# Editing a minibinder against a DnaJ C-terminal domain protein

The target, a chaperone DnaJ C-terminal domain-containing protein from a Chloroflexota bacterium: MLPHPRFAAKGRDLYTPLALVDDQAALGDEVTIQSLTGGQLQLRIPPASQAGKVFRLKGKGLPPLKDGLPGDLYATLEIRIPEPISPALHDLYEGIRKARTS

The starting binder, 81 residues long: SNPFYQAYLASLSKSERRRLIRELKRYLRRLFRRFRRLQRKLKAAKRSGNPSAAAKYEEKLEEVFIIIRFTISQIGAAQAQ

In silico complex, binder last:
Amino acid sequence: MLPHPRFAAKGRDLYTPLALVDDQAALGDEVTIQSLTGGQLQLRIPPASQAGKVFRLKGKGLPPLKDGLPGDLYATLEIRIPEPISPALHDLYEGIRKARTS
Amino acid sequence: SNPFYQAYLASLSKSERRRLIRELKRYLRRLFRRFRRLQRKLKAAKRSGNPSAAAKYEEKLEEVFIIIRFTISQIGAAQAQ
Repeated sequence: MLPHPRFAAKGRDLYTPLALVDDQAALGDEVTIQSLTGGQLQLRIPPASQAGKVFRLKGKGLPPLKDGLPGDLYATLEIRIPEPISPALHDLYEGIRKARTS
Repeated sequence: SNPFYQAYLASLSKSERRRLIRELKRYLRRLFRRFRRLQRKLKAAKRSGNPSAAAKYEEKLEEVFIIIRFTISQIGAAQAQ
């Protein structure tokens, strides 16, 4: 039995949080998330993605079982700050602060 | 409990929640029918000595079982509201 992230269903659609670190959301990235049944799904994160943004993975919800279409998977962006903050990372964040206030 | 699902359930009227439970139970019955059909296919693959087919049906059974457990959990949460 494979582990699965937290999911909620609304009809055949599935909802799950997507936790990214702040640089992933700011710069963009390509990430992998697990489906309900343990498969791996690829998702491209555009630059400047904001917390609360919803990513739709079409057809990755619950199967129809009789007729109709599968539901979709909706991943809602949650942004985290890296922990711990190394001295090198601290200096980079200082650079970001200076760039914003210049 | 799943906070996203709890928020969704809290947004529903009593009649909407009852409808959701009926729909989930209907879906669960279809899942059990699919599960039993896959069990029969697995038995047939084993009798014919087809290990590739047997492995395929075992994987499909595991996937359907995960969905069954998930659906039961969703029903239980909706009934507790």

The site combined target strands, including A8–K10 and L14–P17, with loops carrying F7, L36, T37 and L62–L65. Binder helix 1 lay along the strands, helix 2 rested on target L62 and L65, and helix 3 set F70 among target F7, A8, A9, L14, L36 and L62.

All structures and binding effects here were computed, not measured. Each variant was compared with the parent, the best design up to that point. Edits always refer to binder residues.

## F4->I and L31->I

F4->I with L31->I ranked far worse. F4 in helix 1 had rested on target P17, and L31 in helix 2 on target L65. Both edits kept hydrophobic character but changed shape. The variant had no reliable predicted pose, so neither could be singled out.

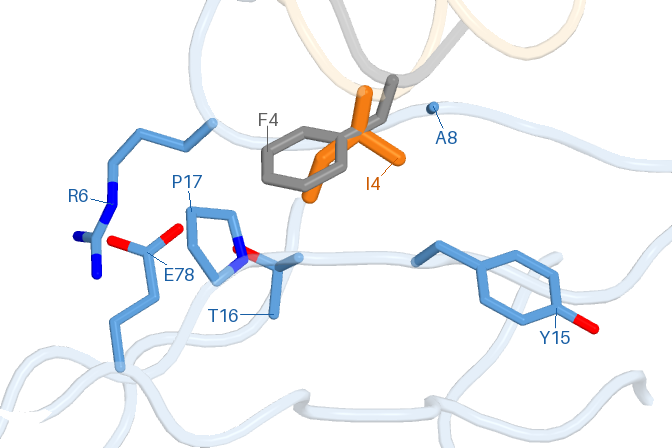
F4->I near target A8, Y15 and P17, with the old side chain gray, the new one orange and target residues blue. In every panel, a dashed line is a polar contact in that particular model; the text goes by what most predictions agree on, which may be fewer bonds.

## P3->L, F4->H, Y8->F and F70->M

Together, P3->L, F4->H, Y8->F and F70->M were predicted to impair binding severely, and no dependable pose emerged. P3 had only grazed target R6, while F4 and Y8 had touched target P17 and K10. Flexible methionine may have filled F70's hydrophobic pocket poorly, though the other edits could have contributed.

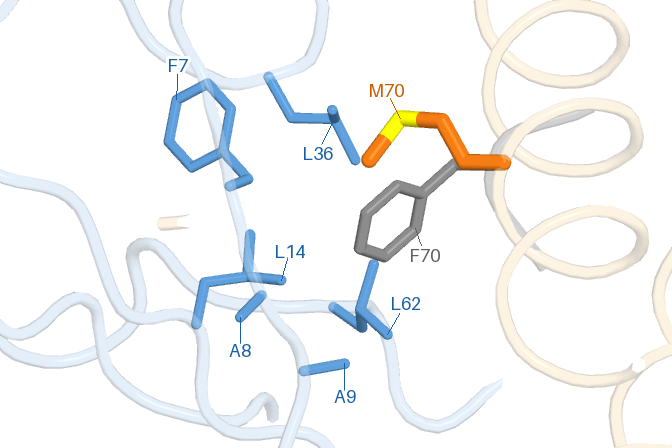
F70->M among target F7, L14, L36 and L62, with the variant overlaid on the parent's pose.

## R34->Y and T71->V

R34->Y with T71->V ranked better and became the parent. Y34 lay against target L65 as arginine had, plausibly offering that leucine a better nonpolar surface. Position 71 made no steady target contact before or after. Elsewhere, binder Q74 gained a hydrogen bond to the target F7 backbone, and binder R30 left target L65 and the like-charged K66.

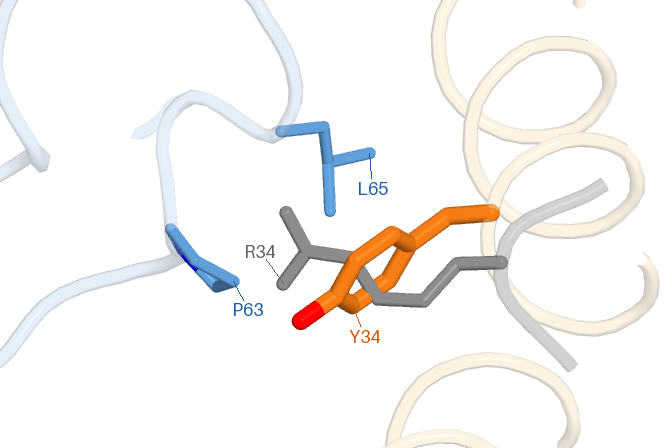
R34->Y beside target P63 and L65.

## Y5->I and Y27->S

The variant carrying Y5->I and Y27->S ranked far worse. I5 kept target A8 and added F7. In helix 2, Y27 had covered target R12, L62 and L65 and hydrogen-bonded to the P63 backbone, whereas little serine merely brushed L65. That loss seemed the likelier cause.

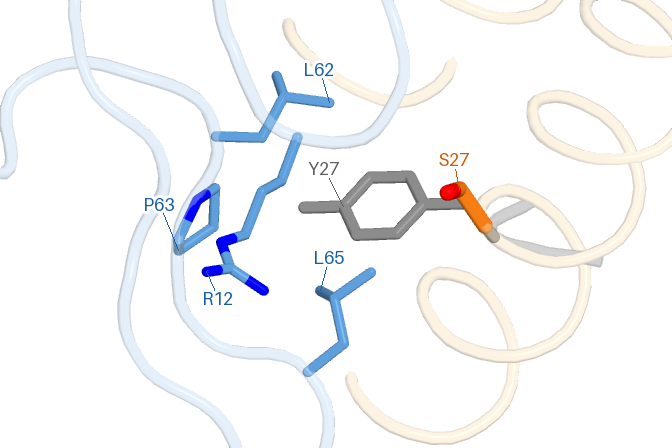
Y27->S with target R12, L62, P63 and L65.

## N2->H, E63->Q, I67->R and F70->M

Predicted binding was greatly impaired by N2->H, E63->Q, I67->R and F70->M, and the binder could not be placed reliably. N2 had hydrogen-bonded to the target P5 and F7 backbones. E63 and I67 had touched target T37, and I67 also target P63. Adding a charge there while removing F70's ring probably disrupted helix 3's largely nonpolar face.

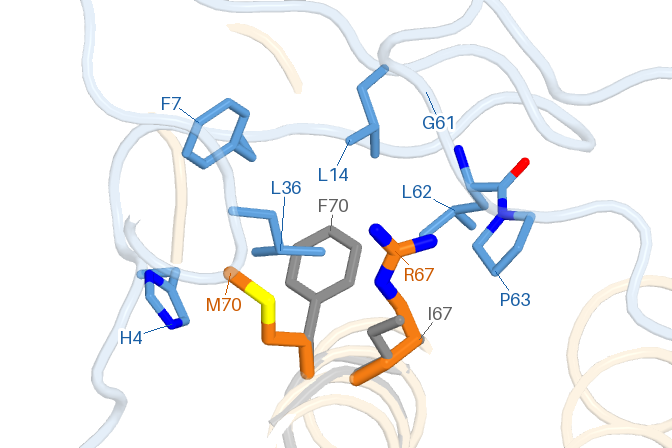
F70->M and I67->R near target F7, L36, L62 and P63, with the variant overlaid on the parent's pose.

## Y27->W and I67->M

Y27->W with I67->M ranked far worse, again without a trustworthy pose. Tryptophan is bulkier than tyrosine and lacks the hydroxyl that may have bonded to the target P63 backbone. Methionine also changed the shape presented to target T37 and P63, so the cause remained uncertain.

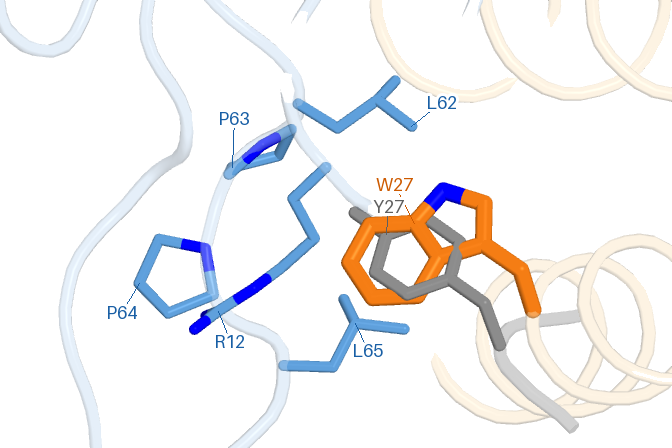
Y27->W near target R12, L62, P63 and L65.

## Y5->L, E63->T, F70->Y and Q74->N

Combining Y5->L, E63->T, F70->Y and Q74->N was predicted to impair binding sharply. L5 and T63 retained target A8 and T37, respectively. Y70 hydrogen-bonded to the target P5 backbone but kept only L36 of its former partners, suggesting that a hydroxyl suited the pocket poorly. The shorter N74 held the target A9 backbone but lost F7.

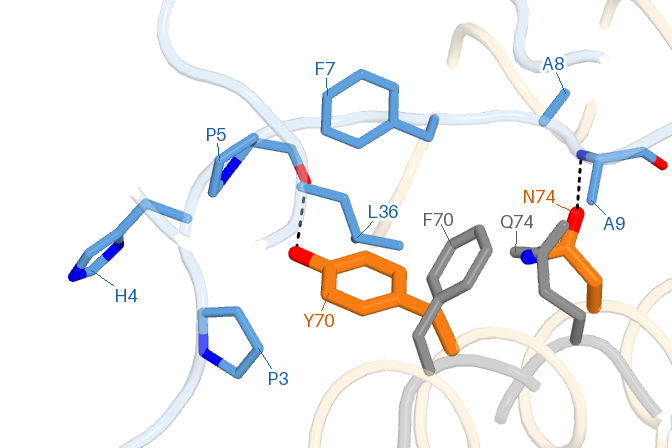
F70->Y and Q74->N with target P5, F7, A9 and L36.

## L24->K, Y34->W, I66->Y and F70->L

With L24->K, Y34->W, I66->Y and F70->L, the design ranked far worse and adopted a different pose. The original residues had grazed target A9, covered L65, touched T37 and filled the pocket, respectively. None of their replacements contacted the target steadily, perhaps because helices 2 and 3 were reshaped at once.

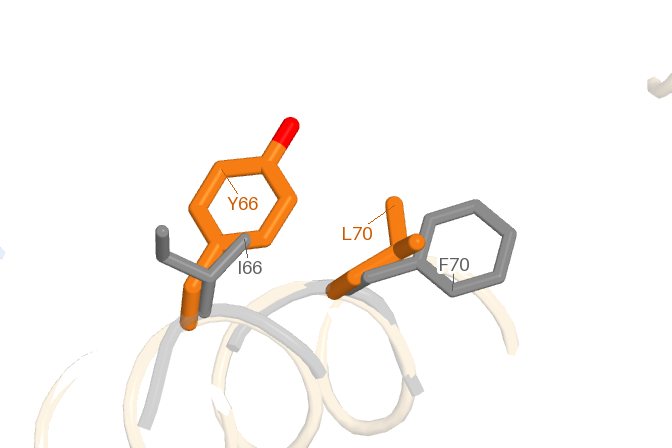
F70->L and I66->Y, with the parent overlaid on the new pose and no target residue close enough to draw.

## Y8->I, L20->N, L31->A and R37->W

Y8->I, L20->N, L31->A and R37->W were together predicted to improve binding, making this the parent. I8 traded target K10 for the less polar A8 and Y15. Where L20 had skimmed target A9, the N20 amide hydrogen-bonded to the A9 and G11 backbones, and the residue also touched K10.

A31 still reached target L65. R37 had grazed that leucine, whereas W37 lay against target K66, removing a positive charge near the lysine. Binder L12 also gained target K10, and binder R30 engaged target L65 and D67. No single edit could take the credit.

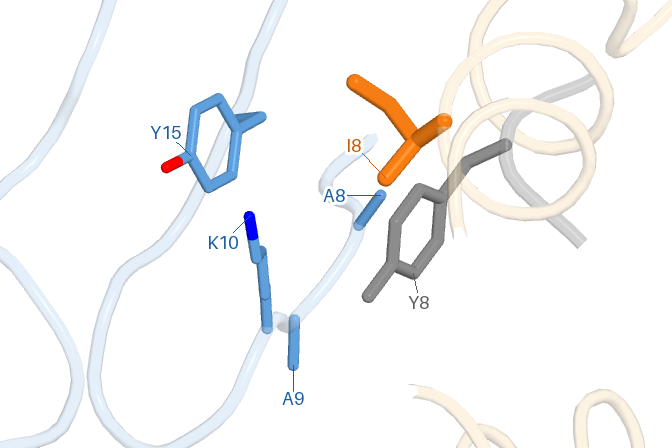
Y8->I with target A8, A9, K10 and Y15.

## L24->V and E63->W

L24->V plus E63->W ranked far worse. V24 brushed only target G11, where leucine had also brushed A9 and L62. W63 kept target T37 and added P63, yet binder I8 lost target A8 and binder R30 lost target L65. The large ring may have nudged the binder out of position.

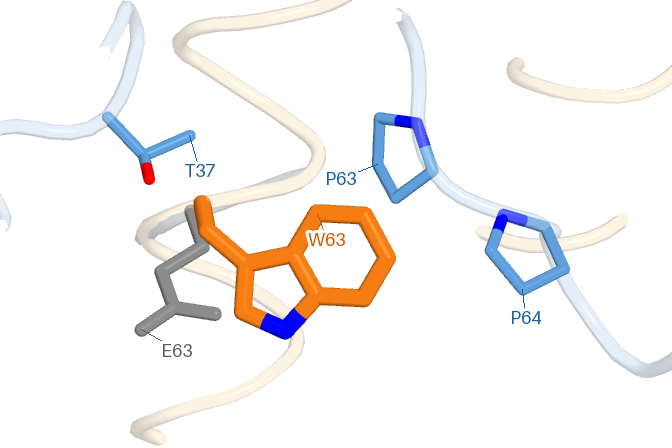
E63->W beside target T37, P63 and P64.

## N20->L and E23->R

Predicted binding was impaired by N20->L with E23->R. L20 still touched target K10 but, lacking a side-chain amide, lost the backbone hydrogen bonds. R23 scarcely reached target G11, which E23 had rested on, and its charge may have been unwelcome near target K10 and R12. Binder I8 and L12 also lost their contacts.

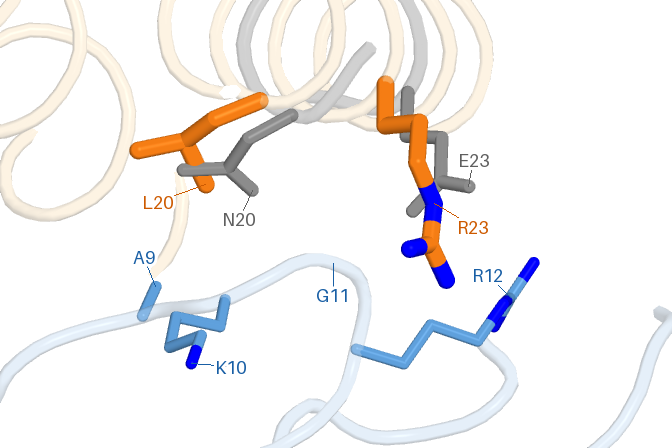
N20->L and E23->R near target A9, K10, G11 and R12.

## Y27->L, R30->K, W37->L and Q74->M

The set Y27->L, R30->K, W37->L and Q74->M ranked worse. L27 kept target L62 and L65 but lost R12 and the P63 hydrogen bond, while M74 lost the bond to target A9. K30 preserved the salt bridge to target D67 but approached the like-charged R12. L37 still touched target K66. Nonpolar packing apparently did not make up for the polar losses.

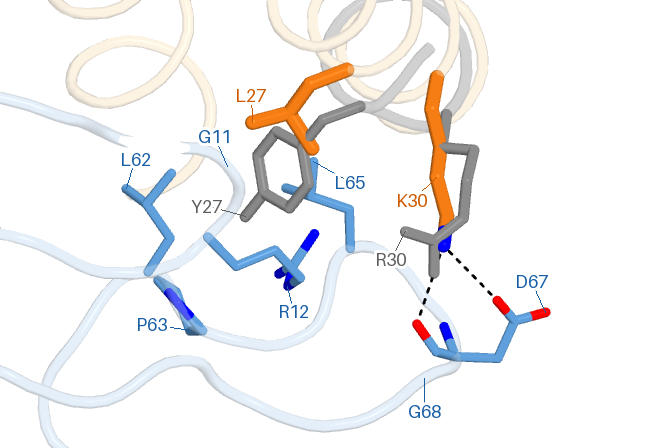
Y27->L and R30->K near target R12, L62, P63, L65 and D67.

## I8->L and E63->I

I8->L with E63->I ranked about level with the parent, which was kept. L8 held target A8 but lost Y15. I63 touched target T37 as glutamate had, suggesting that this contact needed no negative charge.

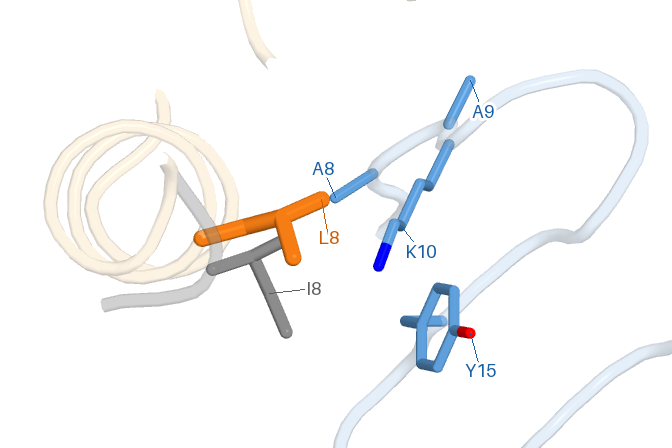
I8->L near target A8, A9, K10 and Y15.

## S1->G, N2->Q, R30->E and F70->L

S1->G, N2->Q, R30->E and F70->L were predicted to impair binding. The first two positions had little target contact before or after. Reversing the charge at position 30 exchanged target L65 and D67 for a salt bridge to target R12. L70 kept target F7 and L36 but lost A9, L14 and L62, probably underfilling the pocket.

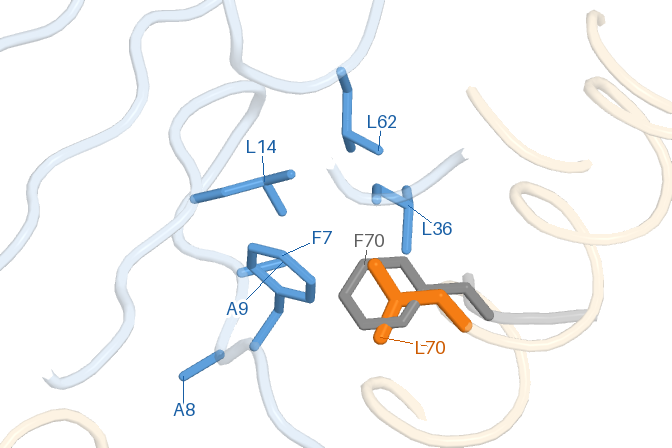
F70->L among target F7, A9, L14, L36 and L62.

## Y27->Q and E63->M

The pair Y27->Q and E63->M ranked far worse. M63 maintained contact with target T37. Q27 hydrogen-bonded to the target G11 backbone but gave up all of tyrosine's contacts, and binder V71 lost the target L62 contact it had in the parent. The missing ring was the more plausible explanation.

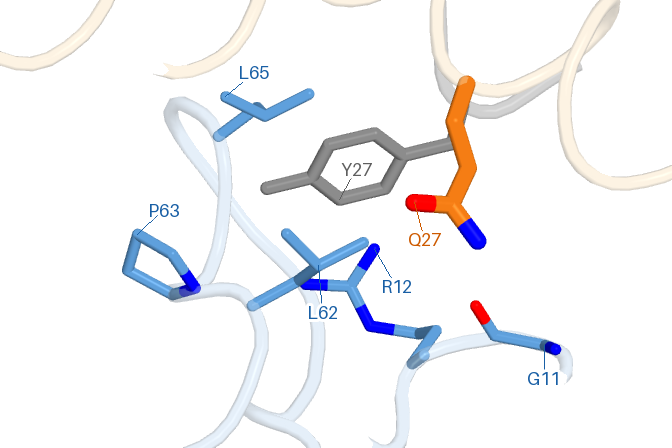
Y27->Q with target G11, R12, L62, P63 and L65.

## F4->V and Y5->T

F4->V with Y5->T ranked better and became the parent. V4 kept target A8, Y15 and P17, losing only T16. T5 exchanged packing on target A8 for a hydrogen bond to the F7 backbone. Binder F70 gained target A8, although binder N20 lost its bond to target A9. Smaller side chains may have let helix 1 settle against the strands.

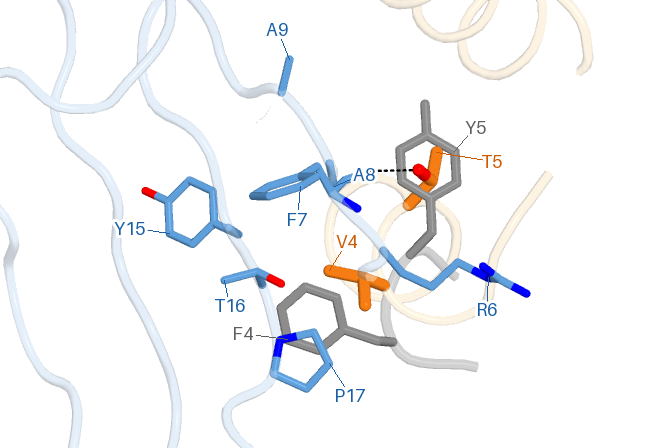
F4->V and Y5->T near target F7, A8, Y15 and P17.

## I8->F, F35->Y, A44->R and I67->A

Predicted binding was essentially unchanged by I8->F, F35->Y, A44->R and I67->A, so the parent stayed. F8 kept target A8 and swapped Y15 for A9 and K10. A67 retained target P63 but lost T37. Positions 35 and 44 had no steady target contact either way. Gains and losses may have balanced.

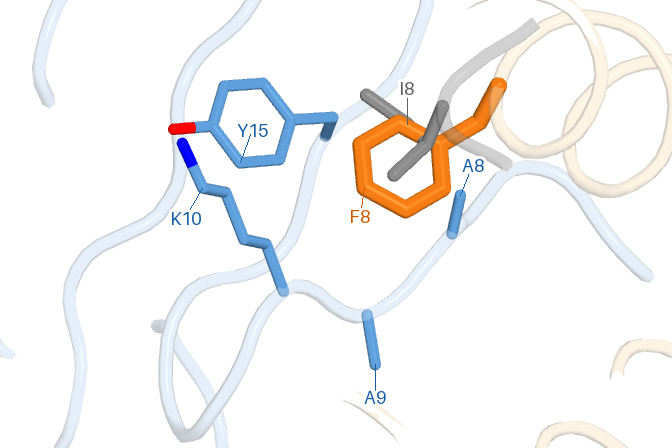
I8->F with target A8, A9, K10 and Y15.

## The resulting design

The best design overall was the F4->V, Y5->T variant: SNPVTQAILASLSKSERRRNIRELKRYLRRAFRYFRWLQRKLKAAKRSGNPSAAAKYEEKLEEVFIIIRFVISQIGAAQAQ

It also carried Y8->I, L20->N, L31->A, R34->Y, R37->W and T71->V. It ranked far better than the start, with a confidently predicted interface.

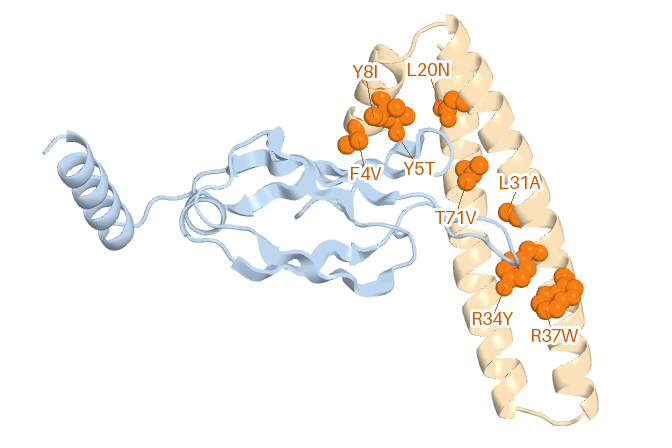
The final complex, with the target pale blue, the binder pale orange and side chains differing from the start as orange spheres.

## What this target wants from a binder

The predictions favored two aromatic anchors: binder F70 in the pocket lined by target F7, L14, L36 and L62, and binder Y27 against the target L62–L65 loop. Every variant replacing either ranked worse, even with another aromatic residue, although other edits always came along.

Along the target strands, the predictions favored compact binder V4 and T5, with isoleucine at position 8, where leucine and phenylalanine also seemed tolerable. Polar binder residues N2, T5, N20 and Q74 supplied hydrogen bonds to the backbone of target F7, A9 and G11. On helix 2, the favored arrangement placed A31, Y34 and W37 against target L65 and K66, with R30 pairing with target D67.

Binder positions 63 and 67 appeared to accept isoleucine and alanine, respectively. The predictions argued against disturbing the anchors or trading backbone hydrogen bonds for nonpolar packing and, more tentatively, against tryptophan at binder position 63 or arginine at 23 or 67.